Researcher: The target is a Nudix hydrolase domain-containing protein from Candidatus Kaiserbacteria: MRPQRLRAVALVVVNPAGEILVLQEFVSKPTLGKFAGMFSVPMETCHHGEPDLLALKRLHDEELTGLPFMGKPTRIGAYRVAPQAWAKLYTMSVERVAPIIGQTFEVGNHQWVPVQDALGLWLRRGAPEMIQDYAAGHRNVVRRACIDVPHSELMRA

The starting design is a 76-residue minibinder: MEELKKLSKEEFKAYMVAEYDRLMKKDTVSEDEFVFLFDLVFVFLDHYDLSESEKELANKIFIENDDKYNEQFLNQ

Predicted starting complex, target first:
């Protein structure tokens, strides 16, 4: 029996200093390559039939309340993070840094970090490729982040 | 989808491209149809050894399907 397909949006939020927003995961889901204490970018699971832009708006309203987003989101790519799960990555800028109030029981400890510092964090599966593609200025890529990395290798970061 | 994995790479590619062409010509595509094409692309990427041009084809199909999906459902 195959598990239900999980589809998500993810967002690289960039401030005027060029730093990106990272957060810490509090809940482990090993099948998604996610362990408590790992870092990632903001993500939101899409509802059935929910287009990416509405899911990104909901992500903003629920997790990133108060951040003054500018312009339209730009799609960077799509990333398969598990056999039944994939995420679409976008980037958006903010006009200025503002307090982030949207901590939940699942995520928190939001921080603005330079991209090179983010790449040094203990990142959940898929997040390294997402951040690297952002930094490289890539657009519309499709990647398989999870397929060739055994679970034990992820734990030895 | 399991029966489709029994196809050769060239047969699967032809099927995937035919499905892509069919969906991009429709005015209105169902969510199940969009999702099926996304799944075909990921199976193509996962199940076969692909050339660089085949990876580029898969990328194109995915992105164009995604563009149509988002445009259609934002306007309903």
């Amino acid at each position: 029996m195959r598990p239900q397909r999980l589809r998500a949006v993810a967002l690289v939020v960039v401030n005027p200093a060029g730093e990106i927003l990272v957060l810490q995961e509090f809940v482990s889901k090993p099948t998604l390559g996610k362990f408590a204490g790992m870092f990632s970018v903001p993500m939101e699971t899409c509802h059935h039939g929910e287009p990416d832009l509405l899911a990104l708006k909901r992500l903003h309203d629920e997790e990133l309340t108060g951040l003054p987003f500018m312009g339209k989101p730009t799609r960077i790519g799509a990333y398969r993070v598990a056999p039944q799960a994939w995420a679409k990555l976008y980037t958006m800028s903010v006009e200025r840094v503002a307090p982030i109030i949207g901590q939940t029981f699942e995520v928190g400890n939001h921080q603005w970090v330079p991209v090179q510092d983010a790449l040094g964090l203990w990142l959940r599966r898929g997040a390294p490729e997402m951040i690297q593609d952002y930094a490289a200025g890539h657009r519309n890529v499709v990647r398989r982040a999870c397929i060739d990395v055994p679970h034990s290798e992820l734990m030895r970061a | 989808m399991e029966e489709l994995k029994k196809l050769s790479k060239e047969e699967f590619k032809a099927y995937m491209v035919a499905e892509y062409d069919r969906l991009m010509k429709k005015d209105t595509v169902s969510e199940d149809e969009f999702v099926f094409l996304f799944d075909l692309v990921f199976v193509f990427l996962d199940h076969y050894d692909l050339s660089e041009s085949e990876k580029e084809l898969a990328n194109k199909i995915f992105i164009e399907n995604d563009d149509k999906y988002n445009e259609q459902f934002l306007n309903q």

What does the site look like?

Modeller: The target offers strands bearing Trp86 and Val142, positive charges from Arg5, Arg7, Arg75, Arg80, Lys88 and Arg144, and a loop carrying His48 and Pro51. The binder meets them with helices 3 and 4. All structures and outcomes here are computed predictions, not measurements. Each trial is compared with the reference, the best design so far.

Researcher: I need a binder at least as good as the reference. Does N59D with I63E clear that bar?

Modeller: No, it is predicted to fall far short. In helix 4, Asn59 hydrogen-bonds to the backbone of target Asn140 and Val142, and Ile63 rests against both and target Arg75. With two acids there, no reliable binding arrangement emerges, perhaps because partly burying their charges is costly.

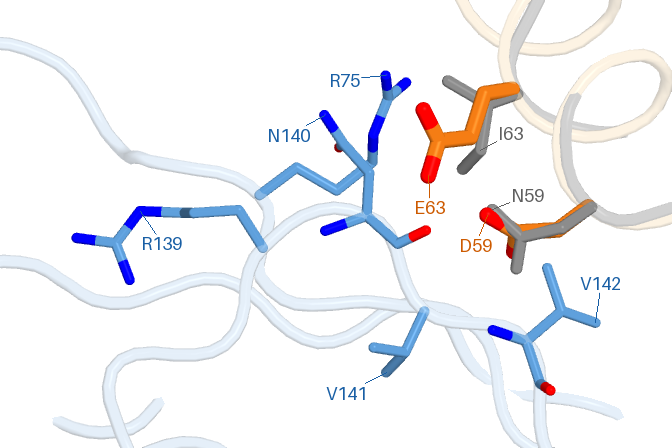
N59D and I63E overlaid on the reference pose near target Arg75, Asn140 and Val142, with old side chains gray, new ones orange and target residues blue. Here and below, any dashes link polar atoms that lie close in one sampled model; the text counts only contacts that most of the models share.

Researcher: How does E31Y with I63V change affinity?

Modeller: Predicted affinity stays about the same, so the reference stands. In helix 3, Tyr31 keeps glutamate's contact with target His48 and adds Gly49. The smaller Val63 retains target Asn140 but loses Arg75 and Val142. The swaps may offset each other, or both may matter little.

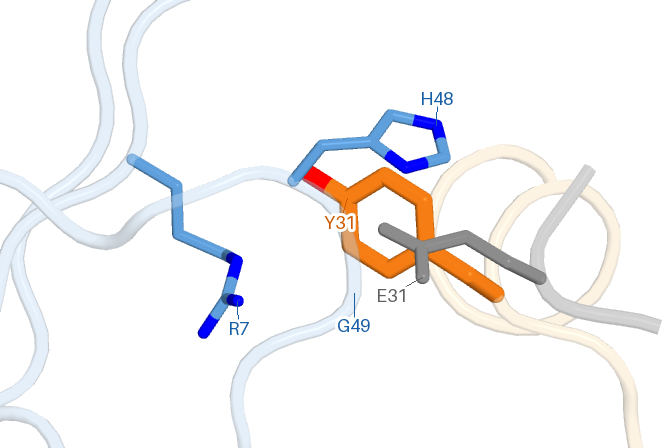
E31Y beside target Arg7, His48 and Gly49.

Researcher: Weaker or stronger: the binder with F38M and N59T?

Modeller: Stronger, as modelled, and it becomes the reference. In helix 3, flexible Met38 keeps the old ring's contact with target Trp86 and also reaches Val142, while binder Phe34 gains target Arg7 and Trp86. Thr59 gives up asparagine's hydrogen bonds and only grazes target Asn140. Better nonpolar packing may outweigh that loss, though neither swap is tested alone.

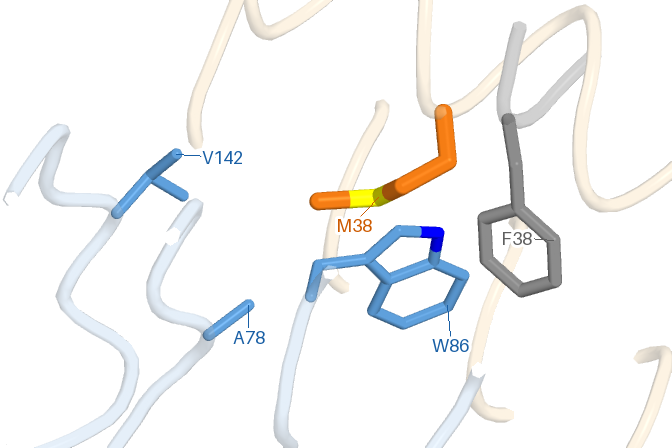
F38M among target Ala78, Trp86 and Val142.

Researcher: How's binding affected by F34H with D39R?

Modeller: Very negatively, in the prediction. In helix 3, Phe34 lies against target Arg7 and Trp86, and Asp39 forms salt bridges with target Arg5 and Arg80. The variant cannot be placed with confidence. Arg39 plausibly repels those arginines, and histidine offers a smaller, more polar ring.

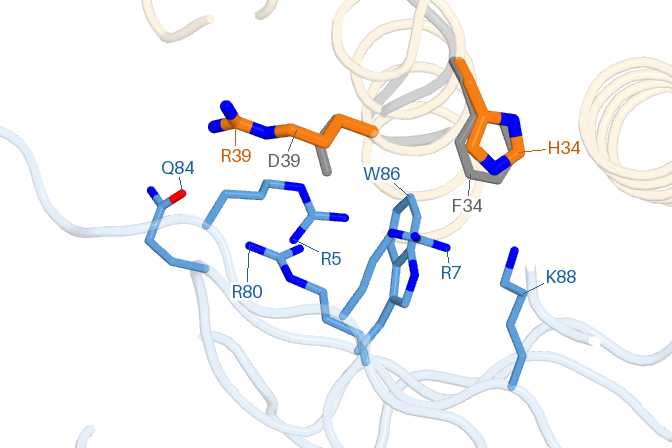
F34H and D39R near target Arg5, Arg7, Arg80 and Trp86.

Researcher: Does L45V at least match the reference?

Modeller: Yes, it is predicted to surpass it, and is carried forward. Leucine and valine both touch target Val142 from helix 3, but now binder Val41 does too. The shorter side chain may let the helix settle closer.

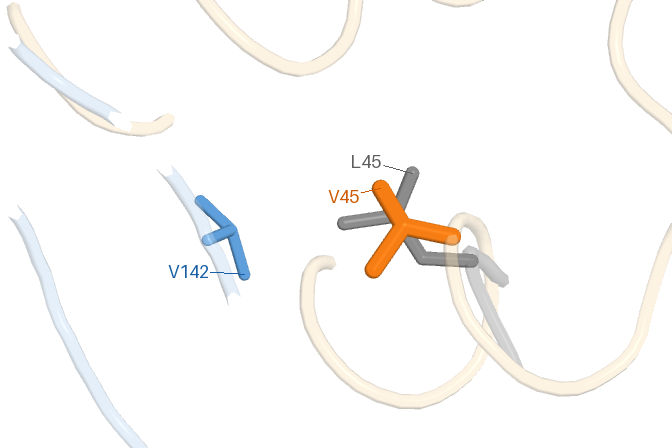
L45V beside target Val142.

Researcher: What do F36Q and L37W do to affinity?

Modeller: They are expected to lower it. Neither original helix 3 residue touches the target consistently; Gln36 merely brushes target Arg5, and Trp37 makes no lasting contact. Yet binder Phe34 loses target Arg7 and binder Met38 loses target Val142, suggesting an indirect effect on how the helix sits.

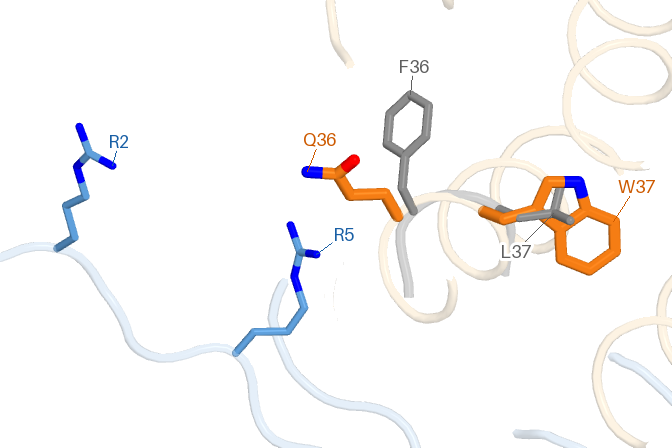
F36Q and L37W with target Arg2 and Arg5.

Researcher: Weaker or stronger with L37H alone?

Modeller: Weaker, by prediction. Neither side chain holds a target contact, but binder Met38 again parts from target Val142. Leucine may support the binder's own structure in a way histidine cannot.

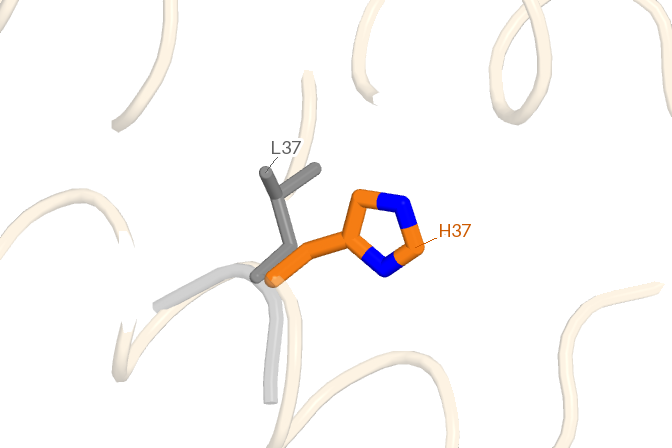
L37H, with no target residue close enough to draw.

Researcher: How's binding affected by D46Q with F73D?

Modeller: Negatively, as computed. In helix 3, Gln46 still touches target Arg144 but trades that salt bridge for a hydrogen bond to target Asp148. In helix 4, Phe73 rests on target Pro51, which Asp73 hardly reaches. Aromatic rings sit well against proline, so that loss may matter, though the swaps aren't separated.

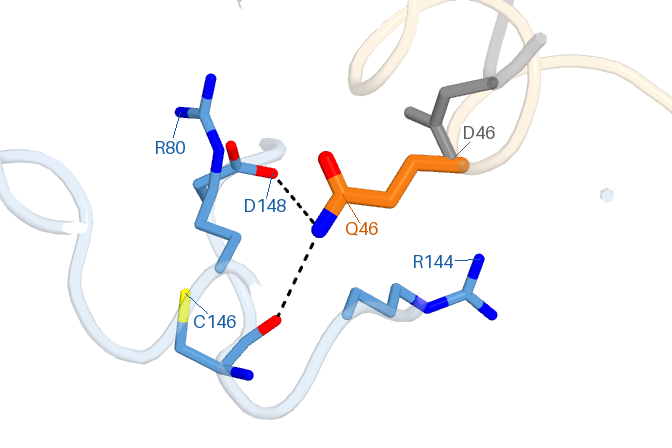
D46Q near target Arg80, Arg144 and Asp148.

Researcher: Is a variant with F36Y, D39Q and F62Y at least as good as the reference?

Modeller: No, it is predicted to be far worse, with no dependable placement. Binder Phe36 has no steady partner, but Asp39 pairs with target Arg5, and Phe62 in helix 4 nestles among target Arg75, Gly77, Ala78, Lys88, Asn140 and Val142. Removing the charge or crowding a hydroxyl into that pocket could each hurt.

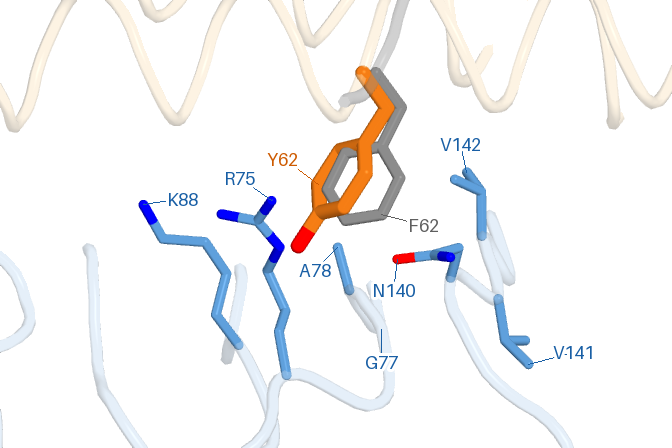
F62Y among target Gly77, Ala78, Lys88 and Val142.

Researcher: How do F34Y, V35P and F62T change affinity?

Modeller: Modelled affinity drops sharply. Tyr34 hydrogen-bonds to target Lys88 instead of lying against Arg7 and Trp86. Pro35 loses valine's contacts with target Arg5, Arg7 and Trp86, and Thr62 no longer engages the pocket. Proline may distort helix 3, and threonine is probably too small to replace the ring.

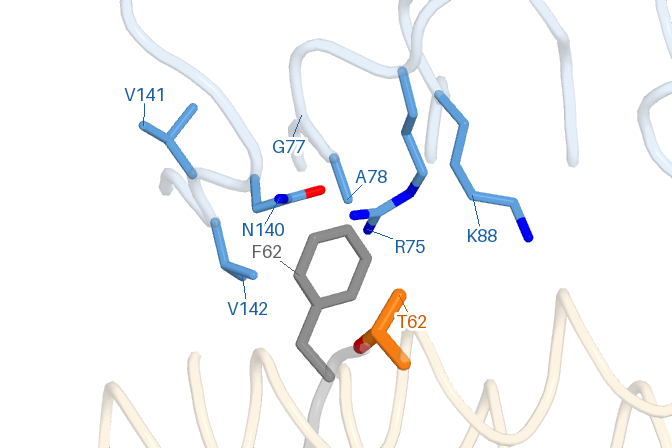
F62T with target Gly77, Ala78, Lys88 and Val142.

Researcher: Weaker or stronger: the binder with N70S?

Modeller: Weaker, the prediction says. Asn70 in helix 4 touches target Asp52 and hydrogen-bonds to its backbone. Serine keeps neither contact, probably because it is too short.

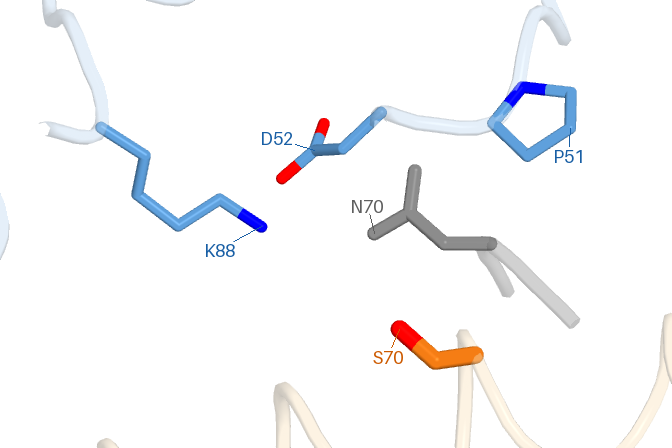
N70S near target Pro51, Asp52 and Lys88.

Researcher: How does binding respond to L37N with D46Q?

Modeller: It is predicted to suffer. Gln46 stays against target Arg144 without the salt bridge. Asn37, like leucine, has no regular target partner, yet binder Met38 loses target Val142. That echoes the earlier replacements of Leu37, so this position may contribute.

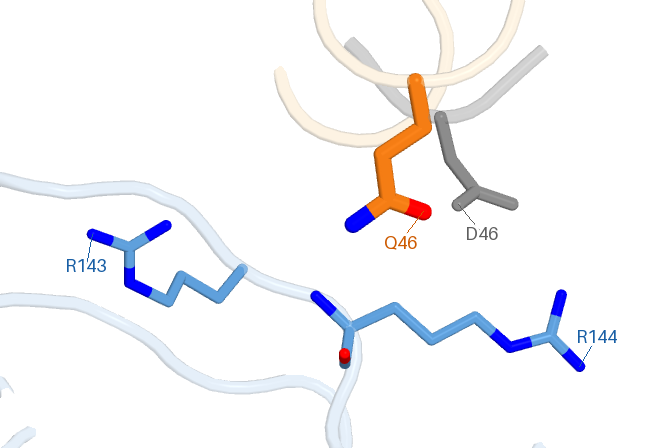
D46Q beside target Arg143 and Arg144.

Researcher: Do F34M, V45R and F62Y together clear the reference's bar?

Modeller: No, they fall far short in the prediction, which finds no convincing complex. The swaps alter Phe34 on target Arg7 and Trp86, Val45 on target Val142, and Phe62 in its pocket. Losing a ring while adding charge and polarity probably spoils the packing, but no single swap can be blamed.

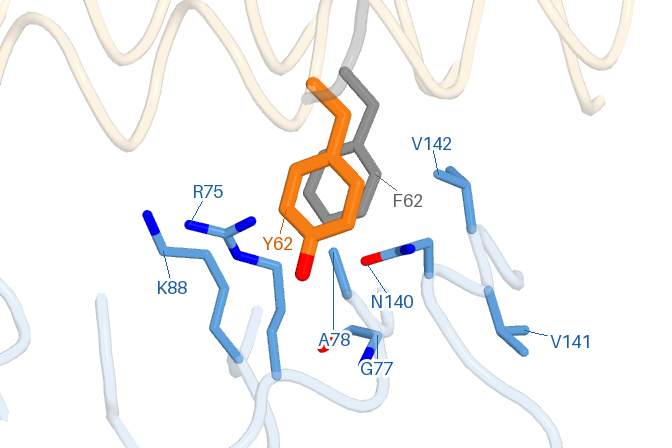
F62Y near target Arg75, Ala78, Asn140 and Val142.

Researcher: How do E31Y, V35D and N70Q change affinity?

Modeller: They raise predicted affinity, and all three enter the reference. Asp35 replaces valine's packing with a salt bridge to target Arg5 and a hydrogen bond to Trp86. Gln70 keeps asparagine's contacts with target Asp52 and adds a hydrogen bond to its side chain. Tyr31 lies against target Arg7, His48 and Gly49, giving up glutamate's salt bridge and hydrogen bonds there. An acid seems well suited beside these arginines, but the gain belongs to the combination.

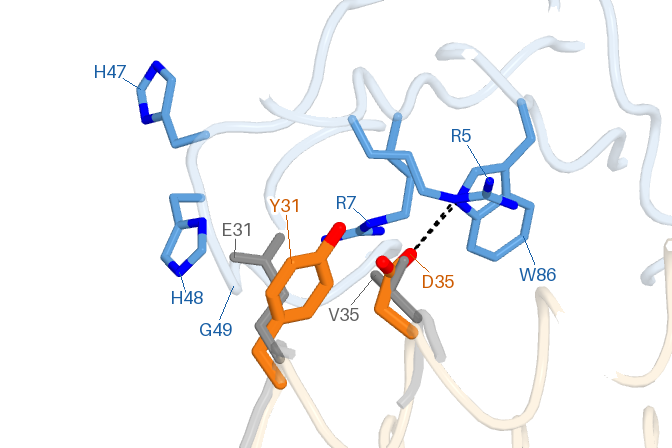
E31Y and V35D with target Arg5, Arg7, His48, Gly49 and Trp86.

Researcher: Weaker or stronger with F62D and Q70E?

Modeller: Much weaker, as modelled, with no trustworthy arrangement on the target. A small acid replaces the pocket-filling Phe62, and another replaces Gln70, which hydrogen-bonds to target Asp52. An emptied pocket and repulsion from that aspartate are both plausible causes.

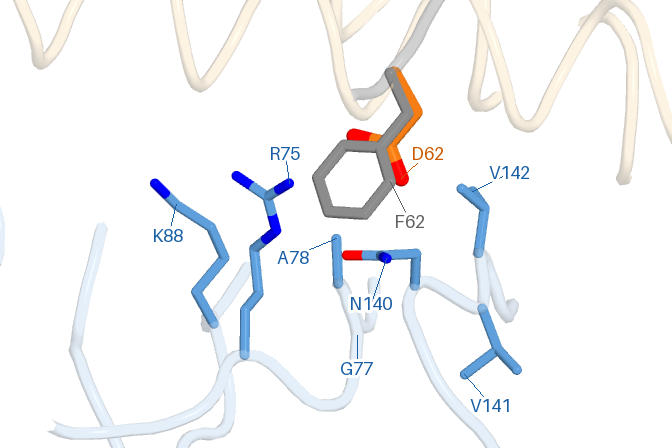
F62D overlaid on the reference pose among target Arg75, Ala78, Lys88 and Val142.

Researcher: How's binding affected by D46N?

Modeller: It isn't, really, according to the prediction, and the reference keeps Asp46. Asparagine still leans on target Arg144 without the salt bridge, so that charge pair appears dispensable. The D46Q results may therefore reflect the accompanying swaps or glutamine's extra length.

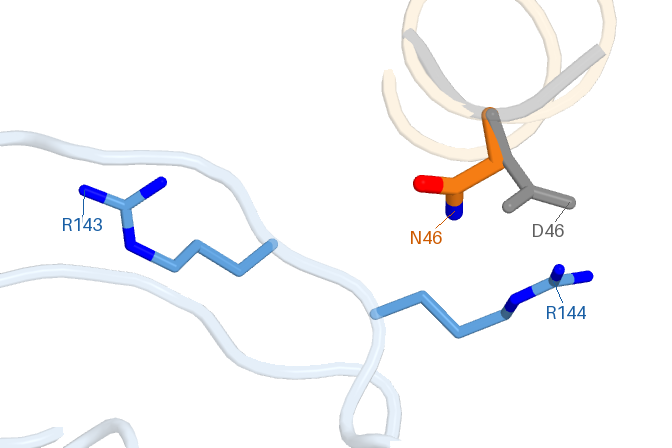
D46N beside target Arg143 and Arg144.

Researcher: Does D39W with D67W hold up against the reference?

Modeller: No, its computed binding is far weaker. Trp39 still touches target Arg5 but loses the salt bridges to Arg5 and Arg80. In helix 4, Asp67 pairs with target Arg75, which Trp67 only skims. Bulky rings apparently cannot stand in for both acids.

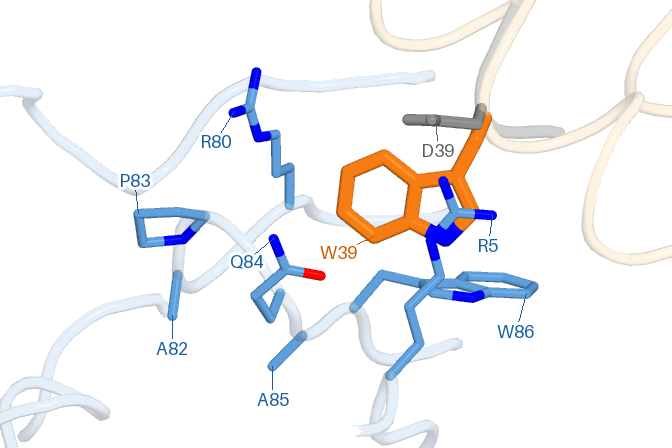
D39W near target Arg5, Arg80 and Trp86.

Researcher: What does Y31Q do to affinity?

Modeller: It is expected to lower it. Gln31 touches target His48 and hydrogen-bonds to the Gly49 backbone, but loses tyrosine's packing against target Arg7 and Gly49. Binder Asp35 also loses its salt bridge with target Arg5. In this reference, the ring may steady that end of helix 3.

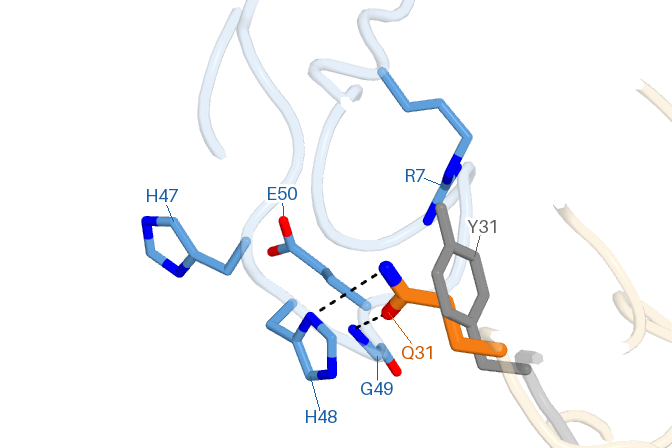
Y31Q beside target Arg7, His48 and Gly49.

Researcher: Weaker or stronger: the binder with M38E and V41L?

Modeller: Far weaker, by prediction. Glu38 leaves methionine's partner, target Trp86, for a salt bridge with target Arg5. Leu41 loses valine's contact with target Val142, and binder Phe34 comes off target Trp86. The new charge pair seems poor compensation for the lost nonpolar packing.

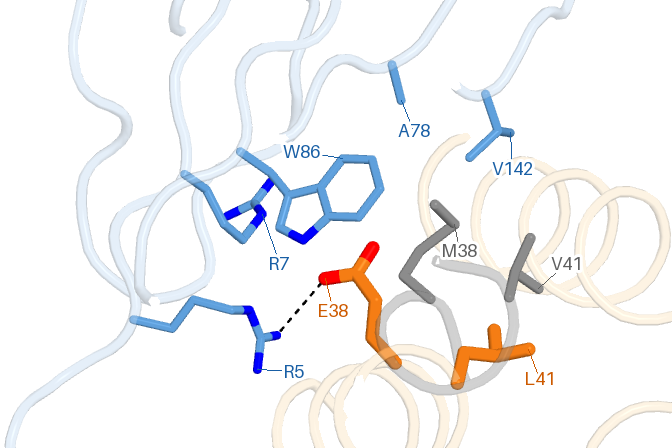
M38E and V41L with target Arg5, Trp86 and Val142.

Researcher: Which design is best overall?

Modeller: The one carrying E31Y, V35D, F38M, L45V, N59T and N70Q. It is predicted to bind far better than the start, with a confidently modelled interface: MEELKKLSKEEFKAYMVAEYDRLMKKDTVSYDEFDFLMDLVFVFVDHYDLSESEKELATKIFIENDDKYQEQFLNQ

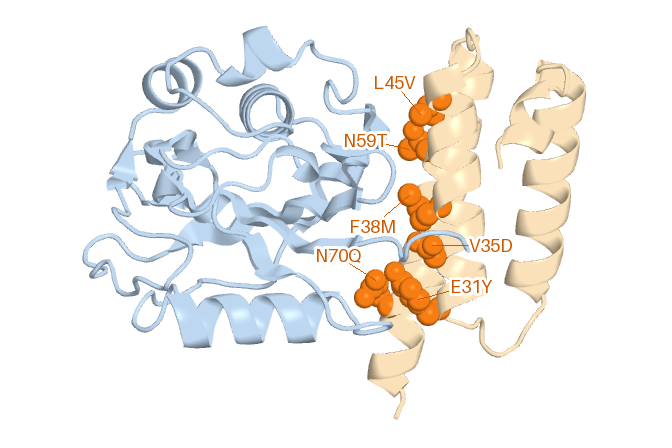
The final complex, with the target pale blue, the binder pale orange and side chains that differ from the start as orange spheres.

Researcher: What does this target want from a binder?

Modeller: The predictions favor a nonpolar center: binder Phe34 and Met38 on target Trp86, small valines at binder positions 41 and 45 on target Val142, binder Phe42 spanning both, and binder Phe62 in the pocket by target Gly77 and Ala78.

Around it, they favor acids facing positive charges: binder Asp35 and Asp39 at target Arg5, with the latter also reaching Arg80, and binder Asp66 and Asp67 at target Arg75. Binder position 46 tolerates neutral asparagine. At the edge, they favor binder Tyr31 by target His48, binder Phe73 on target Pro51, and an amide at binder position 70 long enough to reach target Asp52.

They disfavor charged or polar replacements in the center, removing binder Asp39's charge, shortening position 70 to serine, and replacing binder Leu37 despite its lack of target contacts. Much of this rests on combined swaps, and the case for binder Phe42 and Asp66 rests on modelled contacts alone.